# Reshaping a nanobody against the bS18 alanine N-acetyltransferase

The nanobody covered a patch of β-strands and neighboring loops on [ribosomal protein bS18]-alanine N-acetyltransferase from Pseudomonadota. This surface mixed acidic side chains with exposed aromatic and aliphatic ones. All structures and outcomes described here came from computation, not from experiment.

Target sequence: MTDLFKVLPMTAAHLDEVVRIEALSFYEPWSSASVESSLNKDGCFVAVDSSDTVVGYLIFSYIFDEGELLRIAVHPLHKRKGIASLLIRQMLNEAKARNIKHWFLEVRASNSPAIRIYEKFGFTVMGRRKSYYKGPHGKEDAITMHLNGS

Starting nanobody: QVQLQESGGGLVQAGGSLRLSCAASERSLTRYVIGWFRQGPGKEREFAAAIVGRRARTYYADSVKGRFTISRDNDKNTVYLQMNSLKPDDTAVYYCAASTSKDPSLVYIVGAYQYWGQGTQVTVSS

The two are predicted to dock like this:
């Protein structure tokens, strides 16, 4: 059976699964309260498999004509199946409805796989924030990236 | 809930300068419109300046344009208001405020801001 994934708006029913993926994916995971807060003020999507099990999610914010990718993760057992790209494409499709002309994100400098995905969507490096992220081996720089969709 | 705390107010002679700071509890201020408002004696709270977005687009009231500069340090979660060429009419309590409004036409509007600091007094003497 071929894995088929679809992207849905995130709802409160998805929160427990999202929080579990957060804990598996990040050194500093968002709290359940932080994810719940985003449901009512941010753009929130989940990716689900054919059984409607959450396998990934994305949270973005926007203000005026600027959007920012706040969070993206894919369940470790489902990586390299195009799920991150599916989520990013859904976020970028929101640009027309919300008049977003600029996208921004921050990513660990060492996260080459994520950076390559962002570059495929047209993001380019715009800056660097020294010692921004904590990790098990000390602090690490963030790379800031920008997509101009005007 | 974002919490805002102003500092840097004080007494200064006309023609002098002050820099106000607004420290925020939220990590990313680029998700808000951050504004400075002021309230002089017996007057209503009025817009002075705002900064919005990662590109740091700025807005100014005509009465302060050219004399005040709003800026932001995202690493410190702090917005600054550099006030130069101060006049006695600039005497006011200065408030830092934050808005989640998505409408640029509301940048100037007191009622569009949901989060407010406690204010810092600026007094400009002759």
């Amino acid at each position: 059976m071929t894995d088929l994934f679809k992207v849905l708006p995130m709802t409160a029913a998805h929160l427990d699964e999202v929080v579990r993926i957060e804990a598996l994916s990040f050194y500093e995971p968002w709290s359940s309260a932080s994810v719940e807060s985003s449901l009512n003020k941010d753009g929130c999507f989940v990716a689900v498999d054919s059984s409607d099990t959450v396998v990934g999610y994305l949270i973005f914010s926007y203000i005026f004509d600027e959007g920012e990718l706040l969070r993206i993760a894919v369940h470790p057992l489902h990586k390299r199946k195009g799920i991150a790209s599916l989520l990013i494409r859904q976020m970028l499709n929101e640009a027309k409805a919300r008049n977003i002309k600029h996208w921004f994100l921050e990513v660990r400098a060492s996260n080459s796989p994520a950076i390559r995905i962002y570059e495929k969507f047209g993001f380019t490096v715009m800056g660097r924030r020294k010692s921004y992220y904590k990790g098990p081996h000390g602090k690490e720089d963030a790379i800031t990236m920008h997509l101009n969709g005007s | 809930q974002v919490q805002l705390q102003e500092s840097g107010g004080g007494l200064v002679q006309a023609g002098g300068s002050l820099r106000l700071s607004c420290a925020a509890s939220e990590r990313s201020l680029t998700r808000y419109v951050i504004g400075w408002f002021r309230q002089g004696p017996g007057k209503e709270r009025e817009f002075a300046a705002a900064i919005v977005g990662r590109r740091a687009r700025t807005y100014y009231a005509d009465s302060v344009k050219g004399r005040f500069t709003i800026s932001r340090d995202n690493d410190k979660n702090t917005v600054y208001l550099q006030m130069n060429s101060l006049k006695p009419d600039d005497t006011a309590v200065y408030y830092c405020a934050a808005s989640t409004s998505k409408d640029p036409s509301l940048v100037y509007i007191v009622g569009a801001y949901q989060y407010w600091g406690q204010g810092t007094q600026v007094t400009v003497s002759s």

Numbering runs sequentially along each chain, not by an antibody scheme. Initially, the binder's CDR1 loop met target Glu68 and Leu70, CDR2 lay against target Glu66 and Phe104, and CDR3 covered target Tyr62 and Phe64. Each round applied one or two swaps to the parent sequence, the best design up to that point.

## Round 1

Swapping binder Tyr59 to Leu in CDR2 and Val107 to Ser in CDR3 made the design rank worse. Both original side chains rested against target Phe64, whereas Leu59 made no lasting contact and Ser107 only grazed the ring. Lost hydrophobic cover was the likely cost, though neither swap was tested alone.

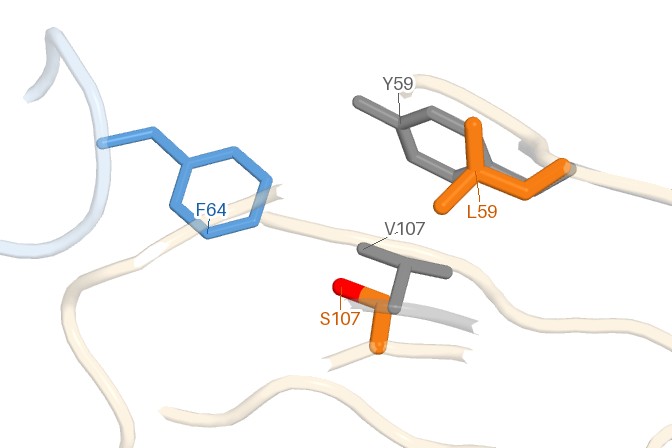
Tyr59 to Leu and Val107 to Ser beside target Phe64, with old side chains gray, new ones orange and target residues blue. In every panel, a dashed line is a polar contact in that particular model; the text follows the consensus of the predictions, so the two can differ.

## Round 2

Changing binder Ser101 to Gly in CDR3 left the ranking about the same. Either residue only brushed target Ile63 and Phe64, suggesting that the hydroxyl added little. Ties were not carried forward, so Ser101 stayed.

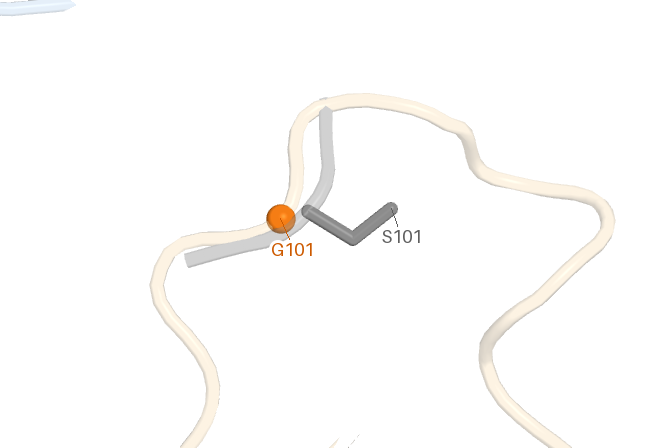
Ser101 to Gly, with no target residue near enough to draw.

## Round 3

The calculation strongly disfavored binder Arg55 to Pro in CDR2. Arginine had made a backbone hydrogen bond with target Glu66, hydrogen-bonded to His102, and lain against both and Phe104. The variant could not be placed reliably on the target. Proline lacks an amide hydrogen and restricts the backbone, so it may have disrupted the pairing with Glu66.

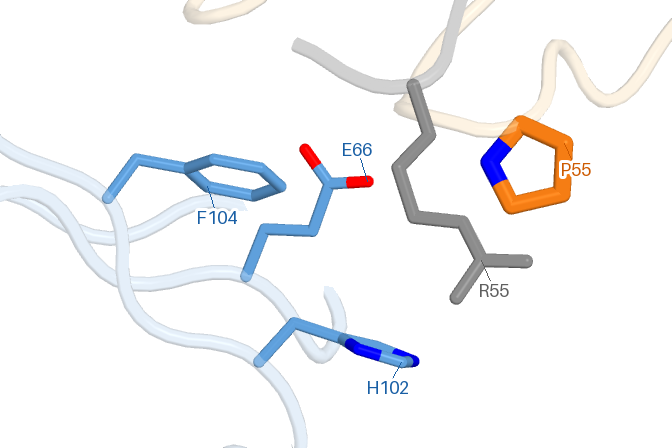
Arg55 to Pro with target Glu66, His102 and Phe104.

## Round 4

Binder Gly53 to Ser and Arg54 to Tyr, both in CDR2, together ranked level with the parent sequence. Ser53 gained a hydrogen bond to target Glu66. Tyr54 kept the backbone bond to Glu66 and traded salt bridges with target Glu68 and Glu106 for broader packing, reaching Met126, and hydrogen bonds to Glu106 and Arg129. Among other shifts, binder framework residues Asn74 and Asp75 let go of target Arg129, so gains and losses may have cancelled.

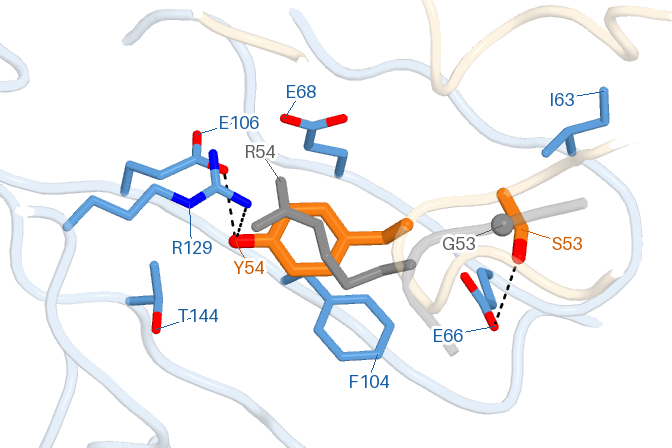
Gly53 to Ser and Arg54 to Tyr among target Glu66, Glu68, Phe104, Glu106 and Arg129.

## Round 5

Swapping binder Pro104 to Lys in CDR3 made no appreciable difference. Both residues leaned on target Phe64, with lysine's methylene groups plausibly standing in for the proline ring.

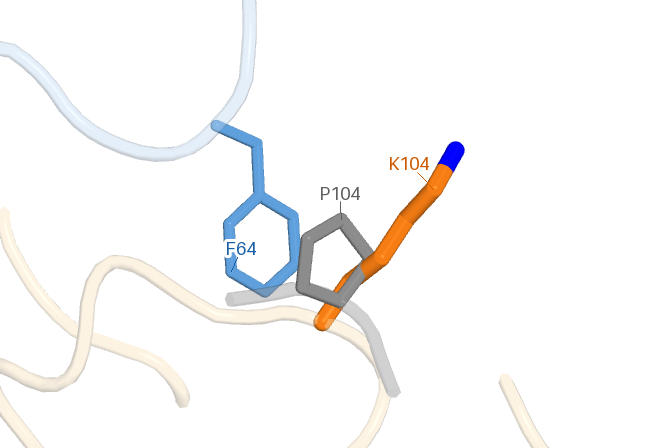
Pro104 to Lys next to target Phe64.

## Round 6

With binder Gly53 to Ser and Arg55 to Tyr, the design ranked far lower. No dependable arrangement of the complex emerged to replace the one in which Arg55 met target Glu66, His102 and Phe104. Ser53 had been tolerated in round 4, which cast suspicion on Tyr55 without isolating it.

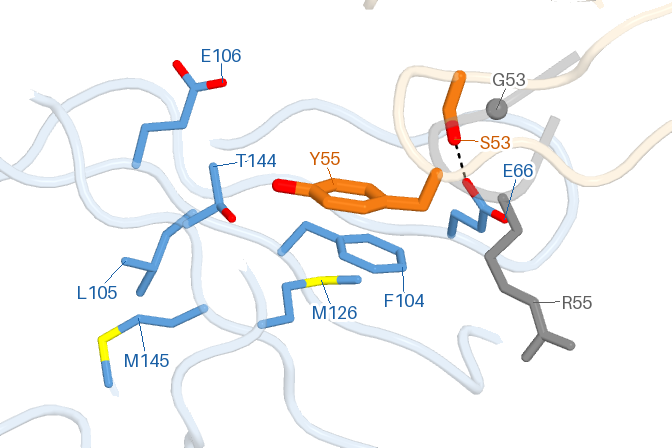
Gly53 to Ser and Arg55 to Tyr with target residues including Glu66, Phe104, Glu106 and Met126.

## Round 7

The CDR3 pair of binder Lys102 to Arg and Pro104 to Arg was neither favored nor disfavored. Arg102 kept lysine's hydrogen bond to the target Tyr62 backbone and added bonds to that side chain and the Lys41 backbone. Arg104 stayed on target Phe64 and formed a salt bridge with Asp65. The contacts did not explain why these additions brought no gain.

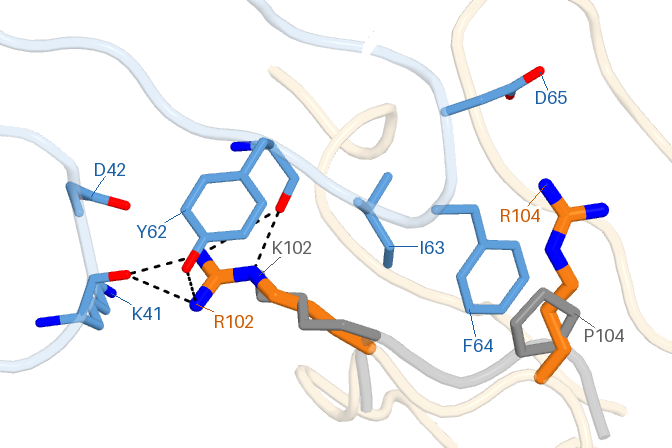
Lys102 to Arg and Pro104 to Arg near target Lys41, Asp42, Tyr62, Phe64 and Asp65.

## Round 8

Binder Thr30 to His, in CDR1, ranked better and entered the parent sequence. Both residues hydrogen-bonded to target Glu68, so no new contact accounted for the gain. The larger imidazole may have met the carboxylate with better geometry.

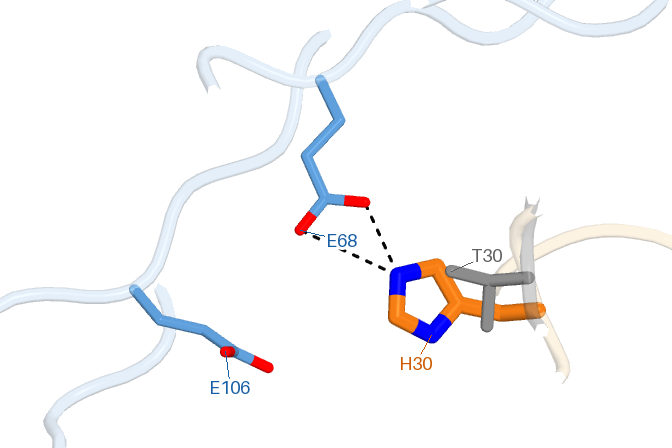
Thr30 to His beside target Glu68 and Glu106.

## Round 9

Changing binder Arg55 to Gly was disfavored by the calculation. In this parent sequence, arginine formed salt bridges with target Asp65 and Glu66, alongside its backbone bond to Glu66 and its hold on His102. Glycine retained only a faint touch on Glu66. It can make backbone hydrogen bonds in principle, so its flexibility may have loosened the loop.

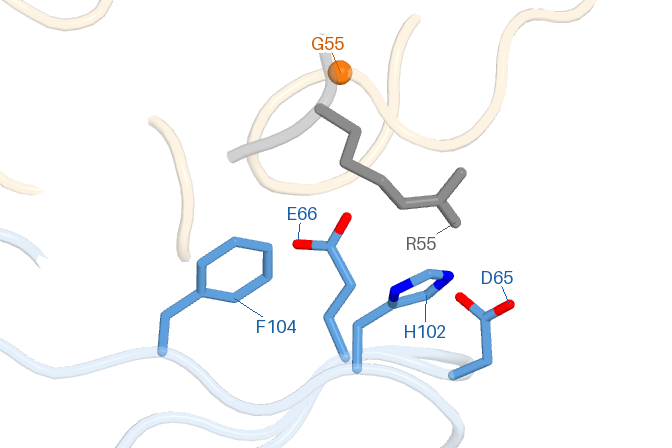
Arg55 to Gly with target Asp65, Glu66, His102 and Phe104.

## Round 10

Swapping binder Arg54 to Met produced a design that ranked higher and became the parent sequence. Methionine gave up the salt bridges with target Glu68 and Glu106, kept the backbone bond to Glu66, and nestled against Met126 as well as Phe104. A flexible nonpolar chain probably suited those hydrophobic neighbors while avoiding the cost of stripping water from a charge.

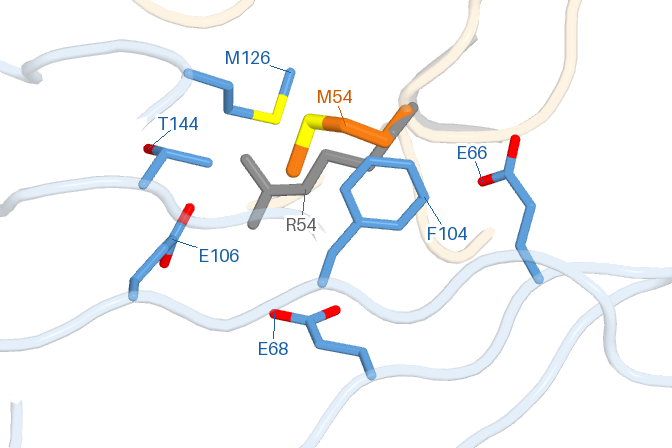
Arg54 to Met among target Glu66, Glu68, Phe104, Glu106 and Met126.

## Round 11

Together, binder Gly53 to Leu and Arg55 to Ala ranked far worse. The model offered no trustworthy placement for this variant. Leucine may have crowded the spot where glycine skimmed target Glu66, while alanine removed the side chain that had reached target His102 and Phe104. Their effects could not be separated.

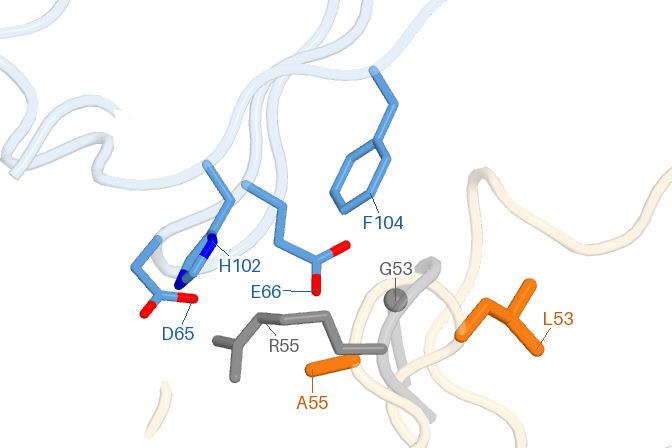
Gly53 to Leu and Arg55 to Ala, overlaid on the parent's pose, with target Asp65, Glu66, His102 and Phe104.

## Round 12

After binder Pro104 to Glu, the ranking was essentially unchanged. Glutamate still lay against target Phe64, although binder Tyr59 lost its contact with that ring. The position appeared to accept either charge, and proline stayed.

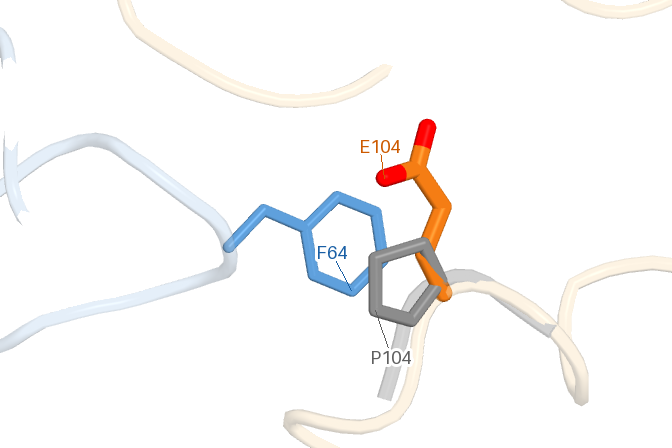
Pro104 to Glu next to target Phe64.

## Round 13

The calculation favored binder Lys102 to Arg combined with Pro104 to Glu, and both swaps were carried forward. Glu104 stayed on target Phe64. Arg102 kept lysine's contacts with target Tyr62, adding hydrogen bonds to the Tyr62 side chain and Lys41 backbone, plus a salt bridge with Asp42.

Because Glu104 alone had tied, the gain pointed to Arg102 in this setting, where its guanidinium group could serve several acceptors at once. The Asp42 bridge had been absent in round 7, when both the parent sequence and the accompanying swap differed.

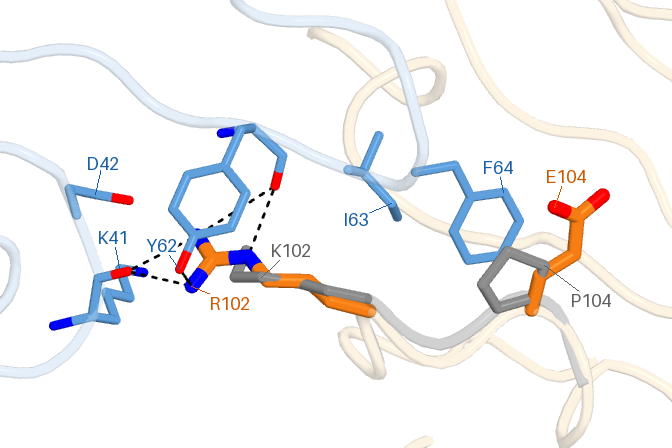
Lys102 to Arg and Pro104 to Glu near target Lys41, Asp42, Tyr62, Ile63 and Phe64.

## Round 14

Binder Ser28 to Ile in CDR1, paired with Ser101 to Ile in CDR3, ranked much lower. Position 28 lost its glancing contact with target Tyr132, while position 101 still only brushed target Ile63 and Phe64. These small changes did not explain so large a drop. One or both β-branched side chains may have strained a loop.

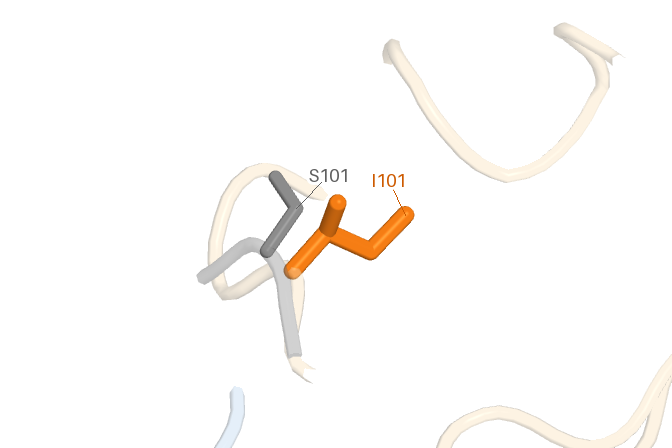
Ser101 to Ile, with no target residue within drawing distance.

## Round 15

Changing binder Leu29 to Ile in CDR1 gave a tie with the parent sequence. Neither isomer made a sustained contact with the target, consistent with a side chain outside the interface.

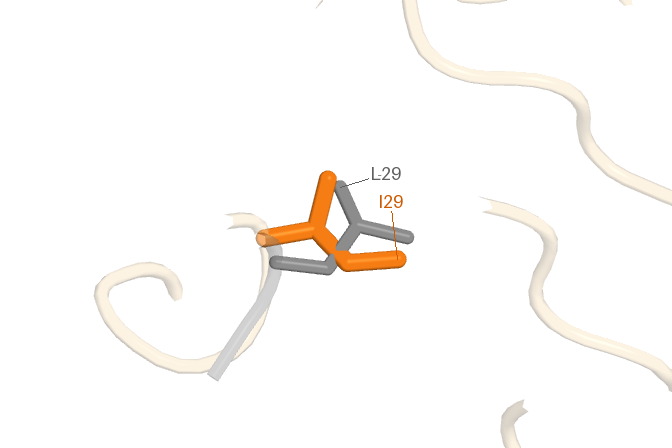
Leu29 to Ile, with no target residue close enough to show.

## Round 16

The calculation was indifferent to binder Gly111 to Pro in CDR3. Neither residue engaged the target consistently, and this part of the loop apparently tolerated a stiffer backbone.

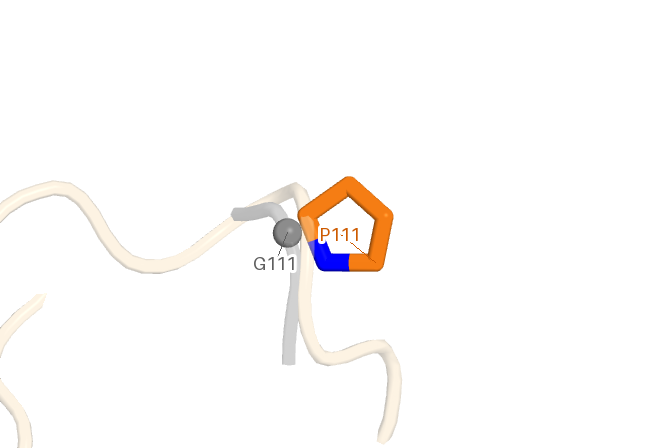
Gly111 to Pro, with no target residue near enough to appear.

## Round 17

Binder Arg55 to Asn ranked about the same, so arginine remained. Asparagine lost the contacts with target His102 and Phe104 but kept the backbone hydrogen bond to Glu66. Set beside the glycine and proline results, this suggested that maintaining the backbone pairing mattered more than arginine's charge or reach.

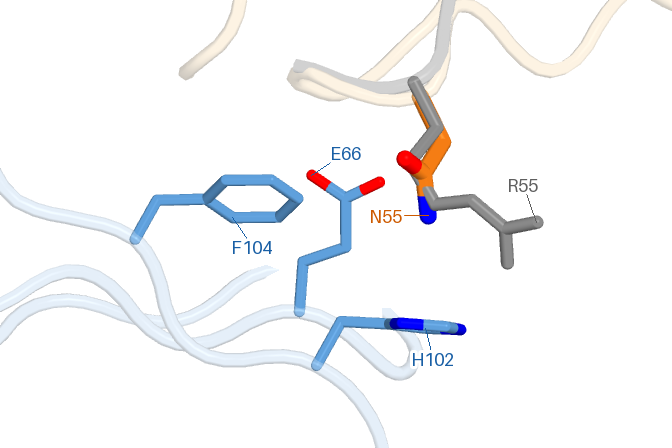
Arg55 to Asn with target Glu66, His102 and Phe104.

## What this target wants from a binder

The best design carried Thr30 to His, Arg54 to Met, Lys102 to Arg and Pro104 to Glu. It ranked far higher than the starting nanobody, and its interface was predicted with confidence.

Final nanobody: QVQLQESGGGLVQAGGSLRLSCAASERSLHRYVIGWFRQGPGKEREFAAAIVGMRARTYYADSVKGRFTISRDNDKNTVYLQMNSLKPDDTAVYYCAASTSRDESLVYIVGAYQYWGQGTQVTVSS

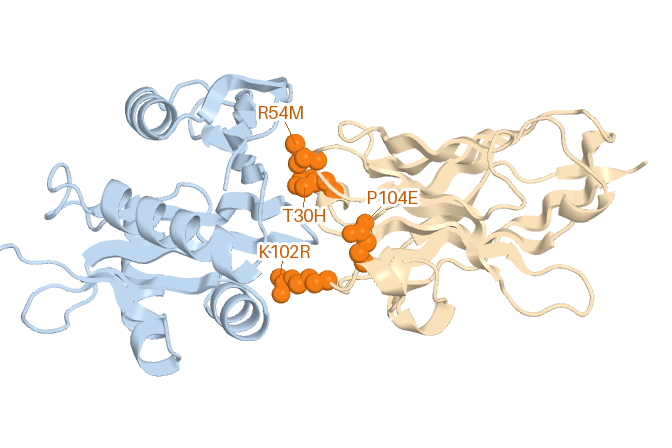
The final complex, with the target pale blue, the binder pale orange and side chains that differ from the start as orange spheres.

The predictions favored a CDR2 held to target Glu66 by backbone hydrogen bonds from binder positions 54 and 55. Nonpolar methionine did best at 54, against target Phe104 and Met126, while arginine or asparagine served at 55. On either side, they favored hydrogen-bond donors facing acids: binder His30 toward target Glu68, and binder Arg102, alongside Glu104, toward target Asp42 and nearby Tyr62.

They also favored keeping target Phe64 covered, a job shared by binder Val33, Val52, Val107 and position 104, which accepted proline or long side chains of either charge. Swaps to avoid, according to the calculation, were glycine or proline at binder position 55, the paired changes tried at 53 and 55, Leu59 with Ser107, and isoleucine at both 28 and 101.